A histidine, the first of a pair along a beta strand, sat among charged and hydrophobic neighbours at the site studied here. It belonged to a bacterial DUF2442 domain-containing protein, the target for a series of nanobody variants.

The target had this sequence: MNYLPQVVEAHHISGFIVSTRFDDGTEKCIDISQWFKGPVFAPLKDLKLFKKLFVEAGTLAWPNGVDIAPEALYAAREATKKRHNKPSQRTRPKAARR

The nanobody began as this sequence: QLQLVESGGGLVQAGGSLRLSCTASGSNYSMGWFRQGPGKEREFVAYILRSGRTQYYADSVKGRFTISRDNAKNTLYLQMNSLKSEDTAVYYCAAYVSPPGMDLVWGKGTRVTVSS

Here is the predicted structure of the unmutated complex.
């Protein structure tokens, strides 16, 4: 490895959606609520705290000391798009019940 | 100082369409539209990246409103179709400026009234 993505700009958009721009020029909107299952991130469910997000040390951070690894943000699915990795020609999805 | 000037608001019947414009005095900002209805807090409507590549919409307007931009003219647009009485509001153009300590820069707003 030698690429470590760094967040250079971020803005709260709506709800738990944050736009991010990385040092390689990549820009994406990410739904941060996908991380709320983790107990470290659960306090961010408070929108008053969530909206106080800022960029520090190349990543997204909050005043309570929580941050998200910039690699996780970089790999995250965009809130406005879906990846089309599903096999489109299979007869049933994985984990689907009959 | 970055200044934003909205235009295109007015009175329109339900089911109708309206196009808002916002001219910015500077360039290279992600931008959005917000609105404030009577007795309500300002709420998010739509967002567009500085390049125009990706847009994000509030659920209440998805499929009816389209945000776009012309970066050569520093102009942001909101095409509003299939308007409903619930869309009645003052619409604000916003620019997302870089932290730290910077909030959204706002226009003065343009009023949209949807009559039934």
């Amino acid at each position: 490895m030698n690429y470590l993505p760094q967040v250079v700009e971020a803005h709260h958009i709506s709800g738990f959606i944050v736009s991010t721009r990385f040092d390689d020029g990549t820009e994406k909107c990410i739904d941060i609520s996908q991380w709320f299952k983790g107990p470290v991130f659960a306090p961010l469910k408070d929108l008053k705290l969530f909206k106080k997000l800022f960029v520090e040390a190349g990543t997204l951070a909050w005043p309570n000391g929580v941050d998200i690894a910039p690699e996780a943000l970089y790999a995250a699915r965009e809130a406005t798009k879906k990846r089309h990795n599903k096999p489109s020609q299979r007869t049933r999805p994985k984990a689907a019940r009959r | 100082q970055l200044q934003l000037v909205e235009s295109g608001g007015g009175l329109v019947q339900a089911g109708g369409s309206l196009r808002l414009s916002c001219t910015a005095s500077g360039s290279n900002y992600s931008m959005g539209w917000f609105r404030q209805g009577p007795g309500k807090e300002r709420e998010f409507v739509a967002y567009i990246l500085r390049s125009g590549r990706t847009q994000y919409y509030a659920d209440s307007v998805k499929g009816r409103f389209t945000i776009s931009r012309d970066n050569a003219k520093n102009t942001l647009y909101l095409q509003m179709n299939s308007l409903k009485s619930e869309d009645t509001a003052v619409y604000y153009c916003a620019a997302y400026v870089s932290p730290p300590g910077m909030d959204l820069v706002w226009g003065k707003g343009t009023r949209v009234t949807v009559s039934s």

Each trial made one substitution in the parent sequence, meaning the best design so far, and compared the variant with it. All structures and effects on binding were computed, not measured, and may be mistaken. Residues are numbered sequentially along each chain, not by an antibody scheme.

The first trial, S30P at the end of the nanobody's first binding loop (CDR1), weakened the modelled interaction. Proline removes serine's hydroxyl and restricts the backbone. However, neither the starting design nor the variant could be placed reliably on the target, so no contact could explain the result.

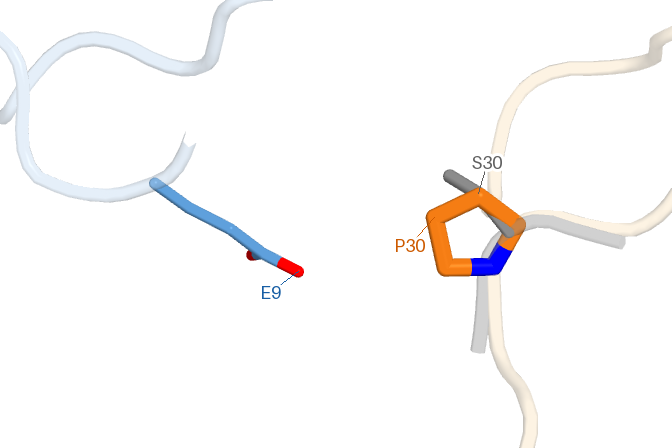
S30P is shown beside target Glu9, with the old side chain in gray, the new one in orange and the target in blue. These views use one predicted model apiece and draw its polar contacts as dashes; the text counts only contacts that most of the models share.

With Y56Q, just beyond the second binding loop (CDR2), the modelled interaction also got weaker. A broad aromatic ring gave way to a flexible amide. The loss of packing surface may have mattered, although the nanobody's position was uncertain with either residue.

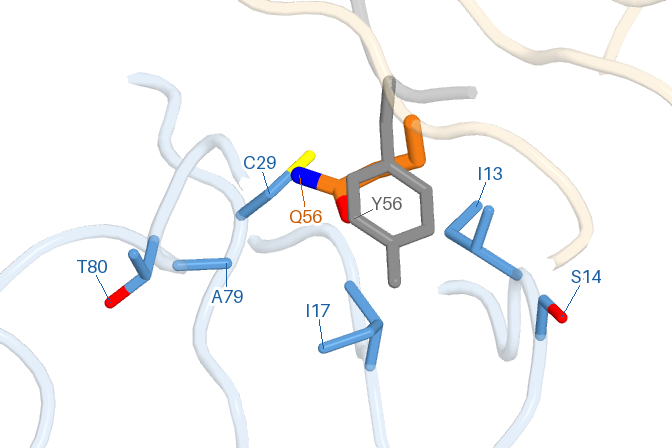
Y56Q is shown with target Ile13, Ser14, Ile17, Cys29, Ala79 and Thr80.

S98I, in the third binding loop (CDR3), gave a weaker predicted interaction. It put a branched hydrocarbon in place of a small polar group. No dependable arrangement of the complex emerged before or after, which left the cause open.

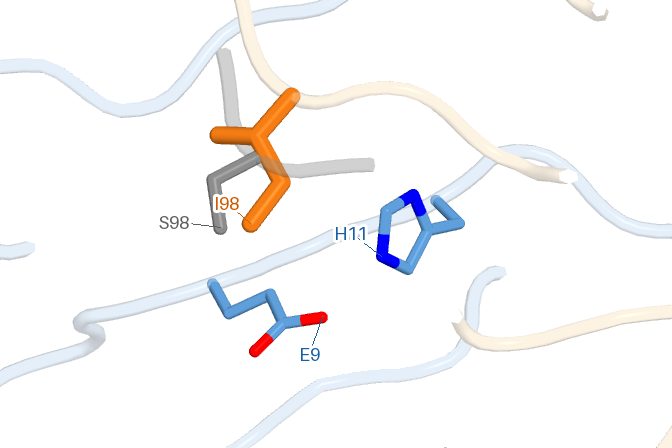
S98I appears alongside target Glu9 and His11.

The next trial made R53I in CDR2, and the modelled interaction weakened. Isoleucine has neither the reach nor the positive charge of arginine. Either might have been useful, but both structures were too uncertain to show a partner on the target.

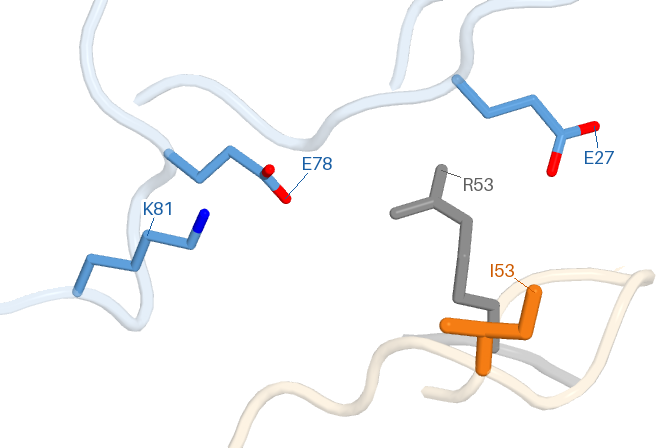
R53I is drawn with target Glu27, Glu78 and Lys81.

R50Y, in the same loop, likewise made the computed interaction weaker. Tyrosine kept a large side chain capable of hydrogen bonding while giving up the charge. How either residue faced the target remained unresolved.

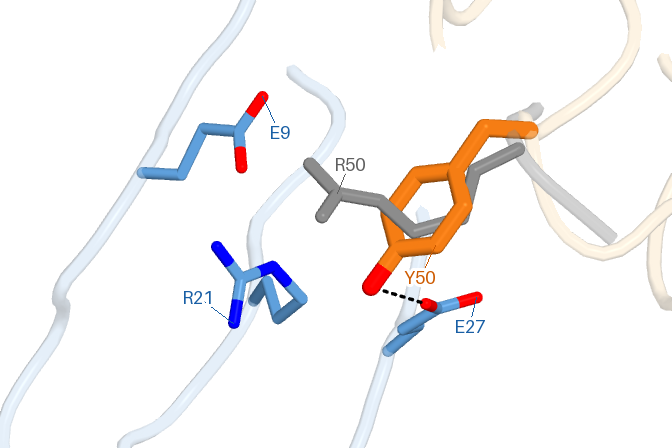
Target Glu9, Arg21 and Glu27 accompany this view of R50Y.

Reversing that charge with R50E weakened the modelled interaction too, and again there were no trustworthy contacts to inspect. Since a neutral and an acidic replacement had both lost ground, a preference for positive charge at position 50 was a reasonable guess. The starting design remained the parent sequence.

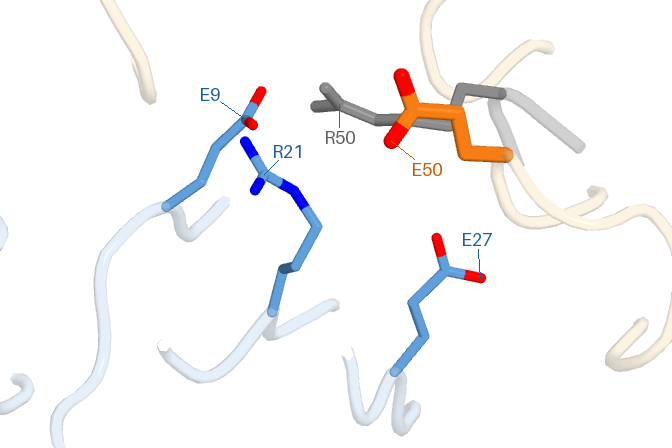
R50E is shown with target Glu9, Arg21 and Glu27.

P100S, in CDR3, made the modelled interaction far stronger. With proline the nanobody had no well-defined placement, whereas with serine it took up a clear one. Its Ser100 rested against target Phe54 and Val55 and formed a hydrogen bond to the backbone of Val55.

Proline's ring constrains the chain and leaves no hydrogen bond donor. Serine offers both a backbone NH and a hydroxyl, which suit the exposed backbone of a strand. The added freedom, the new hydrogen bond or both probably let the loop settle against the target. This variant became the parent sequence.

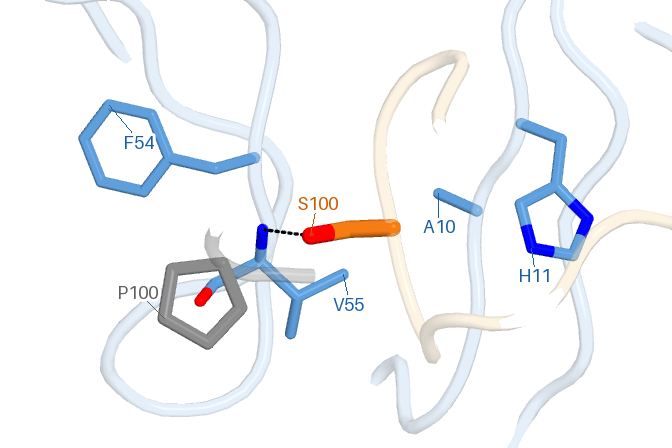
P100S is shown with the two nanobodies superimposed, beside target Ala10, His11, Phe54 and Val55.

S30P was then tried in this new background, where it weakened the predicted interaction. Serine and proline each only grazed target Glu9 and His11, so little changed locally. Farther away, nanobody Thr54 lost its hydrogen bond to target Glu27, while nanobody Tyr56 and Ser100 lost their packing against target Cys29 and Val55, respectively. The proline may have shifted how the whole nanobody sat, a reason to look beyond the substituted residue when reading a model.

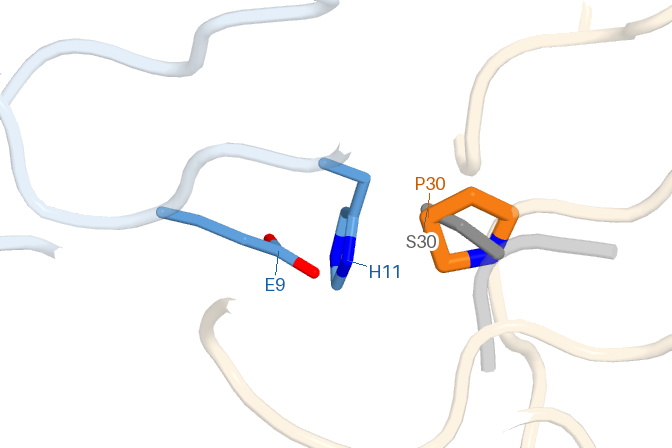
S30P appears next to target Glu9 and His11.

After S98T in CDR3, the modelled interaction was essentially unchanged. Both residues made a backbone hydrogen bond to target His11, and such a bond can survive a modest change of side chain. The position was not necessarily open to anything, since isoleucine had fared worse in the starting design. The parent sequence kept its serine.

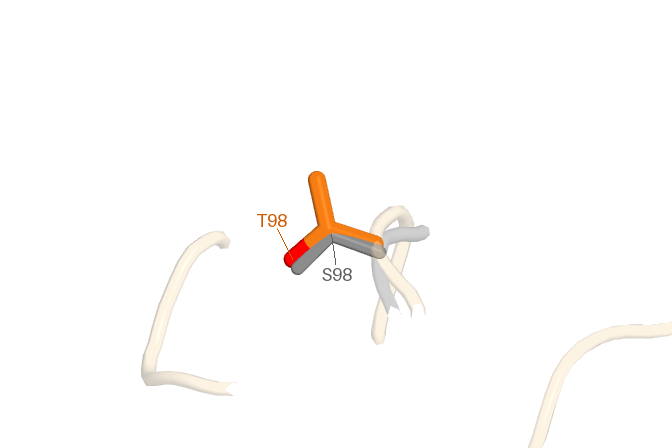
S98T is shown with no target residue near enough to be drawn.

Y96E, near the start of CDR3, left the modelled interaction far weaker. The tyrosine had lain against target His11, and with glutamate the complex could no longer be predicted with confidence. An aromatic ring offers a flat surface to histidine's imidazole, which a short, strongly hydrated carboxylate probably could not replace.

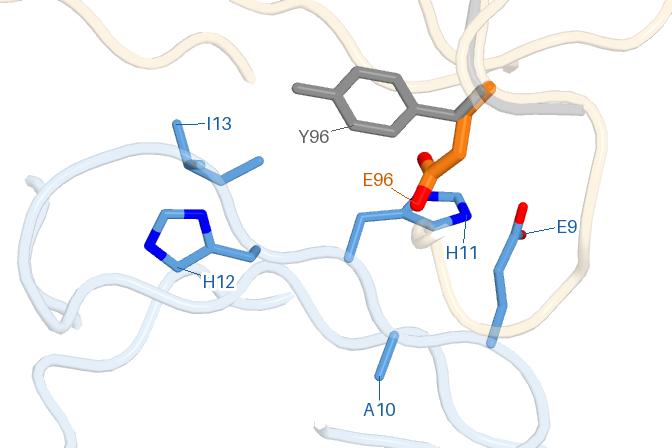
Y96E is shown with the two nanobodies superimposed, beside target Glu9, Ala10, His11, His12 and Ile13.

The computed interaction also became far weaker with G101P, farther along CDR3. Nanobody Gly101 had formed a main-chain hydrogen bond with the backbone of target Ala10, while the proline variant had no reliable placement. Proline lacks an amide hydrogen and cannot adopt many of the angles open to glycine, so it plausibly disrupted this pairing with the target strand. Glycine was retained.

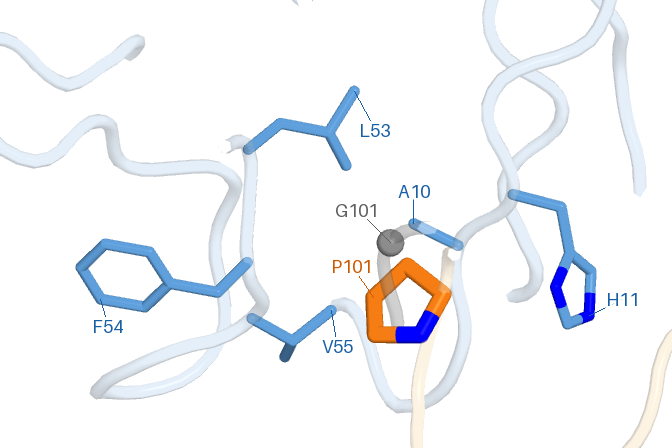
G101P is drawn with target Ala10, His11, Leu53, Phe54 and Val55.

Q55T, at the end of CDR2, strengthened the modelled interaction. Glutamine had only brushed target Thr80, and threonine made similarly faint contact with Cys29 and Thr80, too small a difference to explain the gain. Threonine branches at its beta carbon and favors an extended backbone, so it may have steadied this stretch of the nanobody. The substitution joined P100S in the parent sequence.

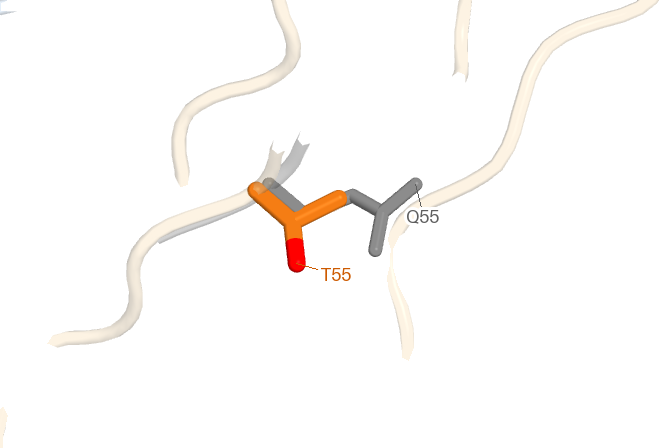
Q55T appears alone, as no target residue lies within drawing range.

Trimming that residue with T55S made the predicted interaction far weaker. The light contacts with target Cys29 and Thr80 gave way to no consistent contact, and nanobody Arg53 lost a salt bridge to target Glu27. Serine keeps threonine's hydroxyl but lacks its methyl group. As threonine outperformed both glutamine and serine, its branched shape seemed more important than polarity alone, and it stayed in place.

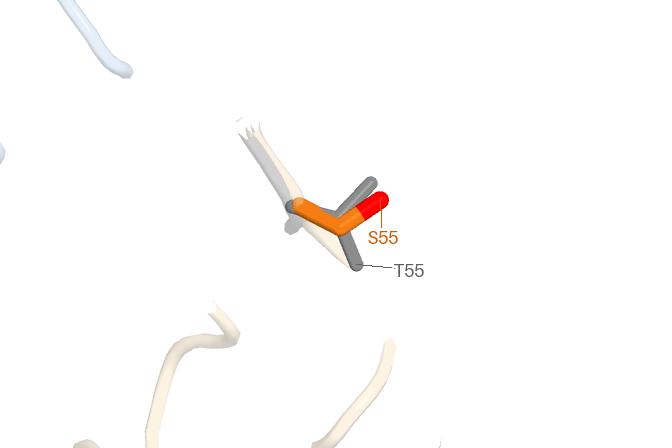
T55S is shown without target residues, none being close enough to include.

With L49F in CDR2, the modelled interaction grew far stronger. Leucine had leaned on target Glu27, whereas phenylalanine spread across Ser19, Thr20, Glu27, Lys28 and Cys29. Elsewhere, nanobody Tyr47 gained a hydrogen bond to target His11, and the salt bridge from nanobody Arg53 to target Glu27 disappeared.

Although this patch of the target is mostly polar, strand backbones and the carbon portions of side chains can form a platform for a flat ring. Broader coverage, perhaps helped by the new hydrogen bond, appeared to outweigh the lost charge pair. L49F was carried forward in the parent sequence.

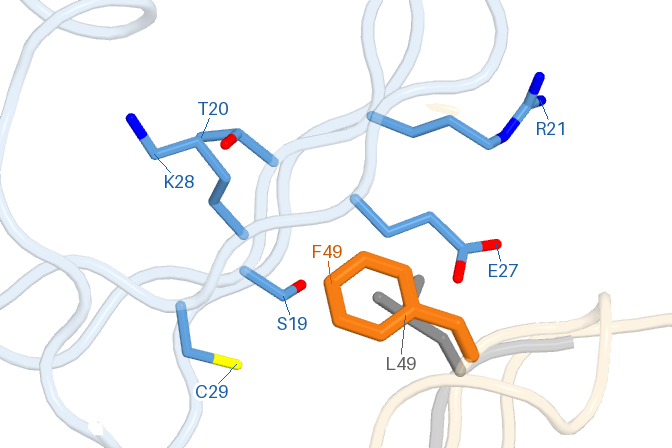
L49F is shown with target Ser19, Thr20, Arg21, Glu27, Lys28 and Cys29.

M102D, in CDR3, left the modelled interaction about where it had been. Methionine had packed against target Lys51, which aspartate scarcely reached. An acid near a lysine might look attractive, but no salt bridge formed. Either the packing contributed little or a loose electrostatic attraction made up for it. The substitution was not kept.

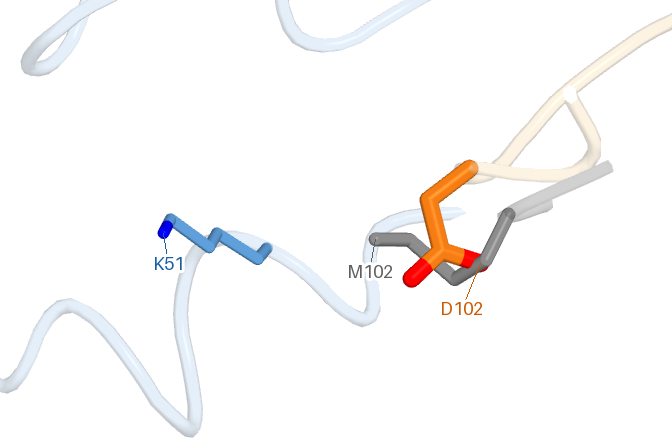
M102D appears beside target Lys51.

Another trial of S30P, now in a parent sequence carrying Phe49 and Thr55, made no appreciable difference to the predicted interaction. Serine had skimmed target Glu9 and His11, while proline sat more closely against Glu9. Meanwhile, nanobody Tyr47 lost its hydrogen bond to target His11, and the two effects may have cancelled. Serine stayed, but the contrast with the earlier S30P trials showed how a substitution's cost can depend on the surrounding sequence.

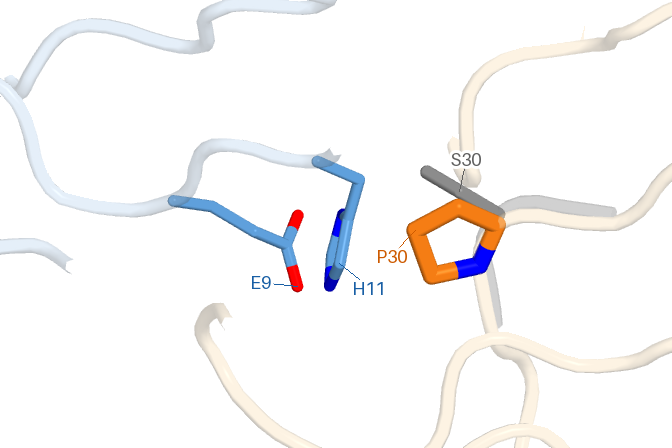
Target Glu9 and His11 are drawn in this view of S30P.

The modelled interaction held roughly steady with R50K in CDR2. Like arginine, lysine formed a salt bridge with target Glu9 while lying near the positive charge of target Arg21. Nanobody Arg53 also regained its salt bridge to target Glu27 and added a hydrogen bond to the backbone of target Gly25, with no clear overall benefit. Together with the earlier tyrosine and glutamate variants, this suggested that positive charge mattered more at position 50 than which residue supplied it. The parent sequence retained arginine.

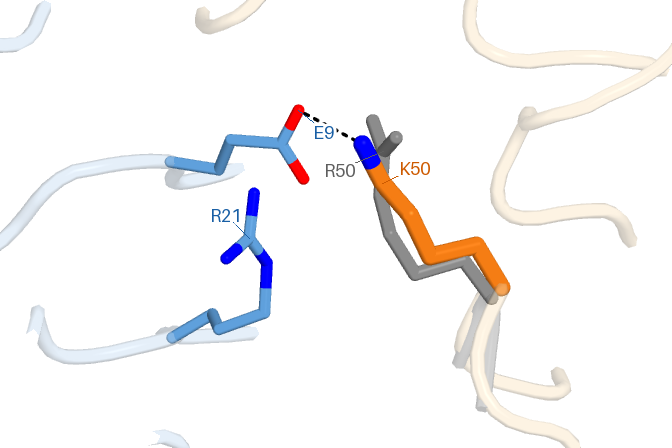
R50K is shown with target Glu9 and Arg21.

Y56D, just past CDR2, weakened the computed interaction. Tyrosine had nestled against target Ile13, Ile17, Cys29, Ala79 and Thr80. Aspartate still met Ile13, Cys29 and Thr80 but no longer packed against Ile17 or Ala79, and it brought a charge to a largely hydrophobic patch. Neutral glutamine had also done worse here, so loss of the large ring was the simplest explanation for both results. Tyrosine was kept.

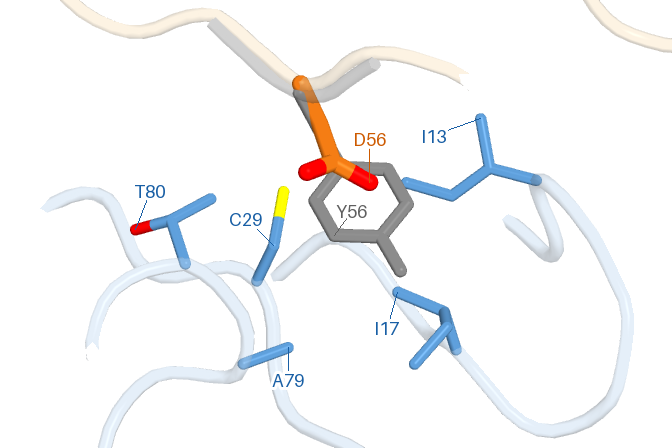
Y56D is drawn with target Ile13, Ile17, Cys29, Ala79 and Thr80.

T54Q, in CDR2, produced a modelled interaction of about the same strength. Threonine had both packed against target Glu27 and hydrogen bonded to it, while glutamine preserved only the packing. That bond may have been worth little on balance, as often happens when water can satisfy the same groups. The parent sequence was left unchanged.

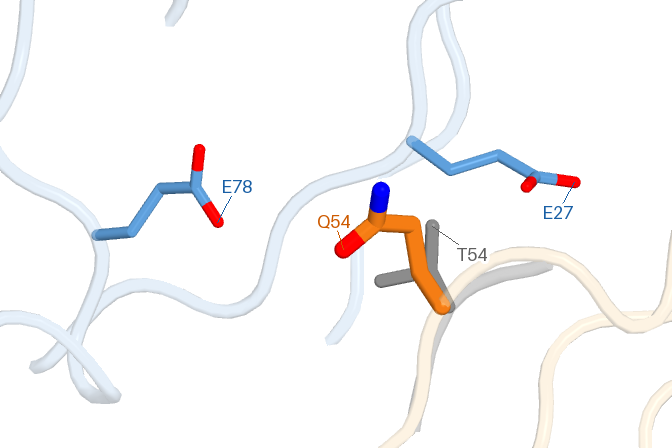
T54Q appears alongside target Glu27 and Glu78.

The best design overall combined L49F, Q55T and P100S. Its modelled interaction was far stronger than that of the starting nanobody, and its interface was predicted with confidence.

It had this sequence: QLQLVESGGGLVQAGGSLRLSCTASGSNYSMGWFRQGPGKEREFVAYIFRSGRTTYYADSVKGRFTISRDNAKNTLYLQMNSLKSEDTAVYYCAAYVSPSGMDLVWGKGTRVTVSS

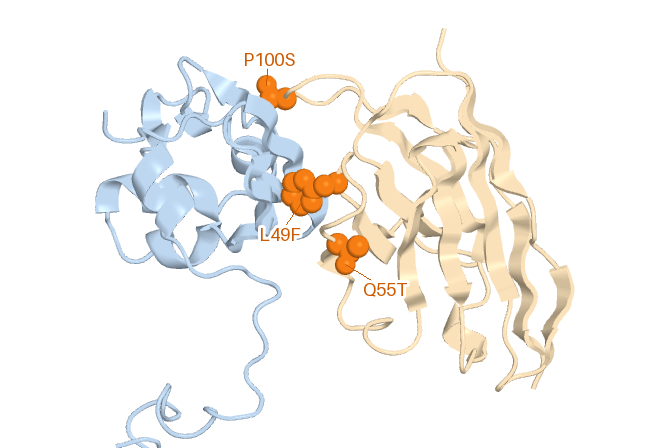
The whole complex is shown with the target in pale blue, the nanobody in pale orange and the side chains changed by L49F, Q55T and P100S as orange spheres.

The predictions favored a binder that laid aromatic side chains over the target's strands. Phenylalanine at nanobody position 49 covered the surface around target Ser19 and Glu27 to Cys29, tyrosine at 56 covered the hydrophobic patch around target Ile13 and Ile17, and tyrosine at 96 met target His11. Nanobody Phe44 and Tyr47 added packing against target Ile13, with Tyr47 also hydrogen bonding to target His11 and Ser19, although neither aromatic residue was tested by substitution.

In CDR3, the models favored a loop able to pair with the target's backbone, with serine at 100 against target Phe54 and Val55 and glycine beside it at 101. In the final complex, nanobody Pro99 made the main-chain bond to target Ala10. In CDR2, they favored arginine or lysine at 50, facing target Glu9, and threonine at 55, probably for its shape. Nanobody Ser51 and Thr54 supplied hydrogen bonds to target Glu27, though glutamine served about equally well at 54, as did threonine at 98 and aspartate at 102.

By these predictions, the changes to avoid in the binder were proline at 100 or 101, an acid in place of Tyr56 or Tyr96, glutamine at 56, loss of the positive charge at 50 and loss of the branch at 55. Isoleucine at 53 or 98 was also disfavored, though tested only in the starting design, and proline at 30 was neutral at best.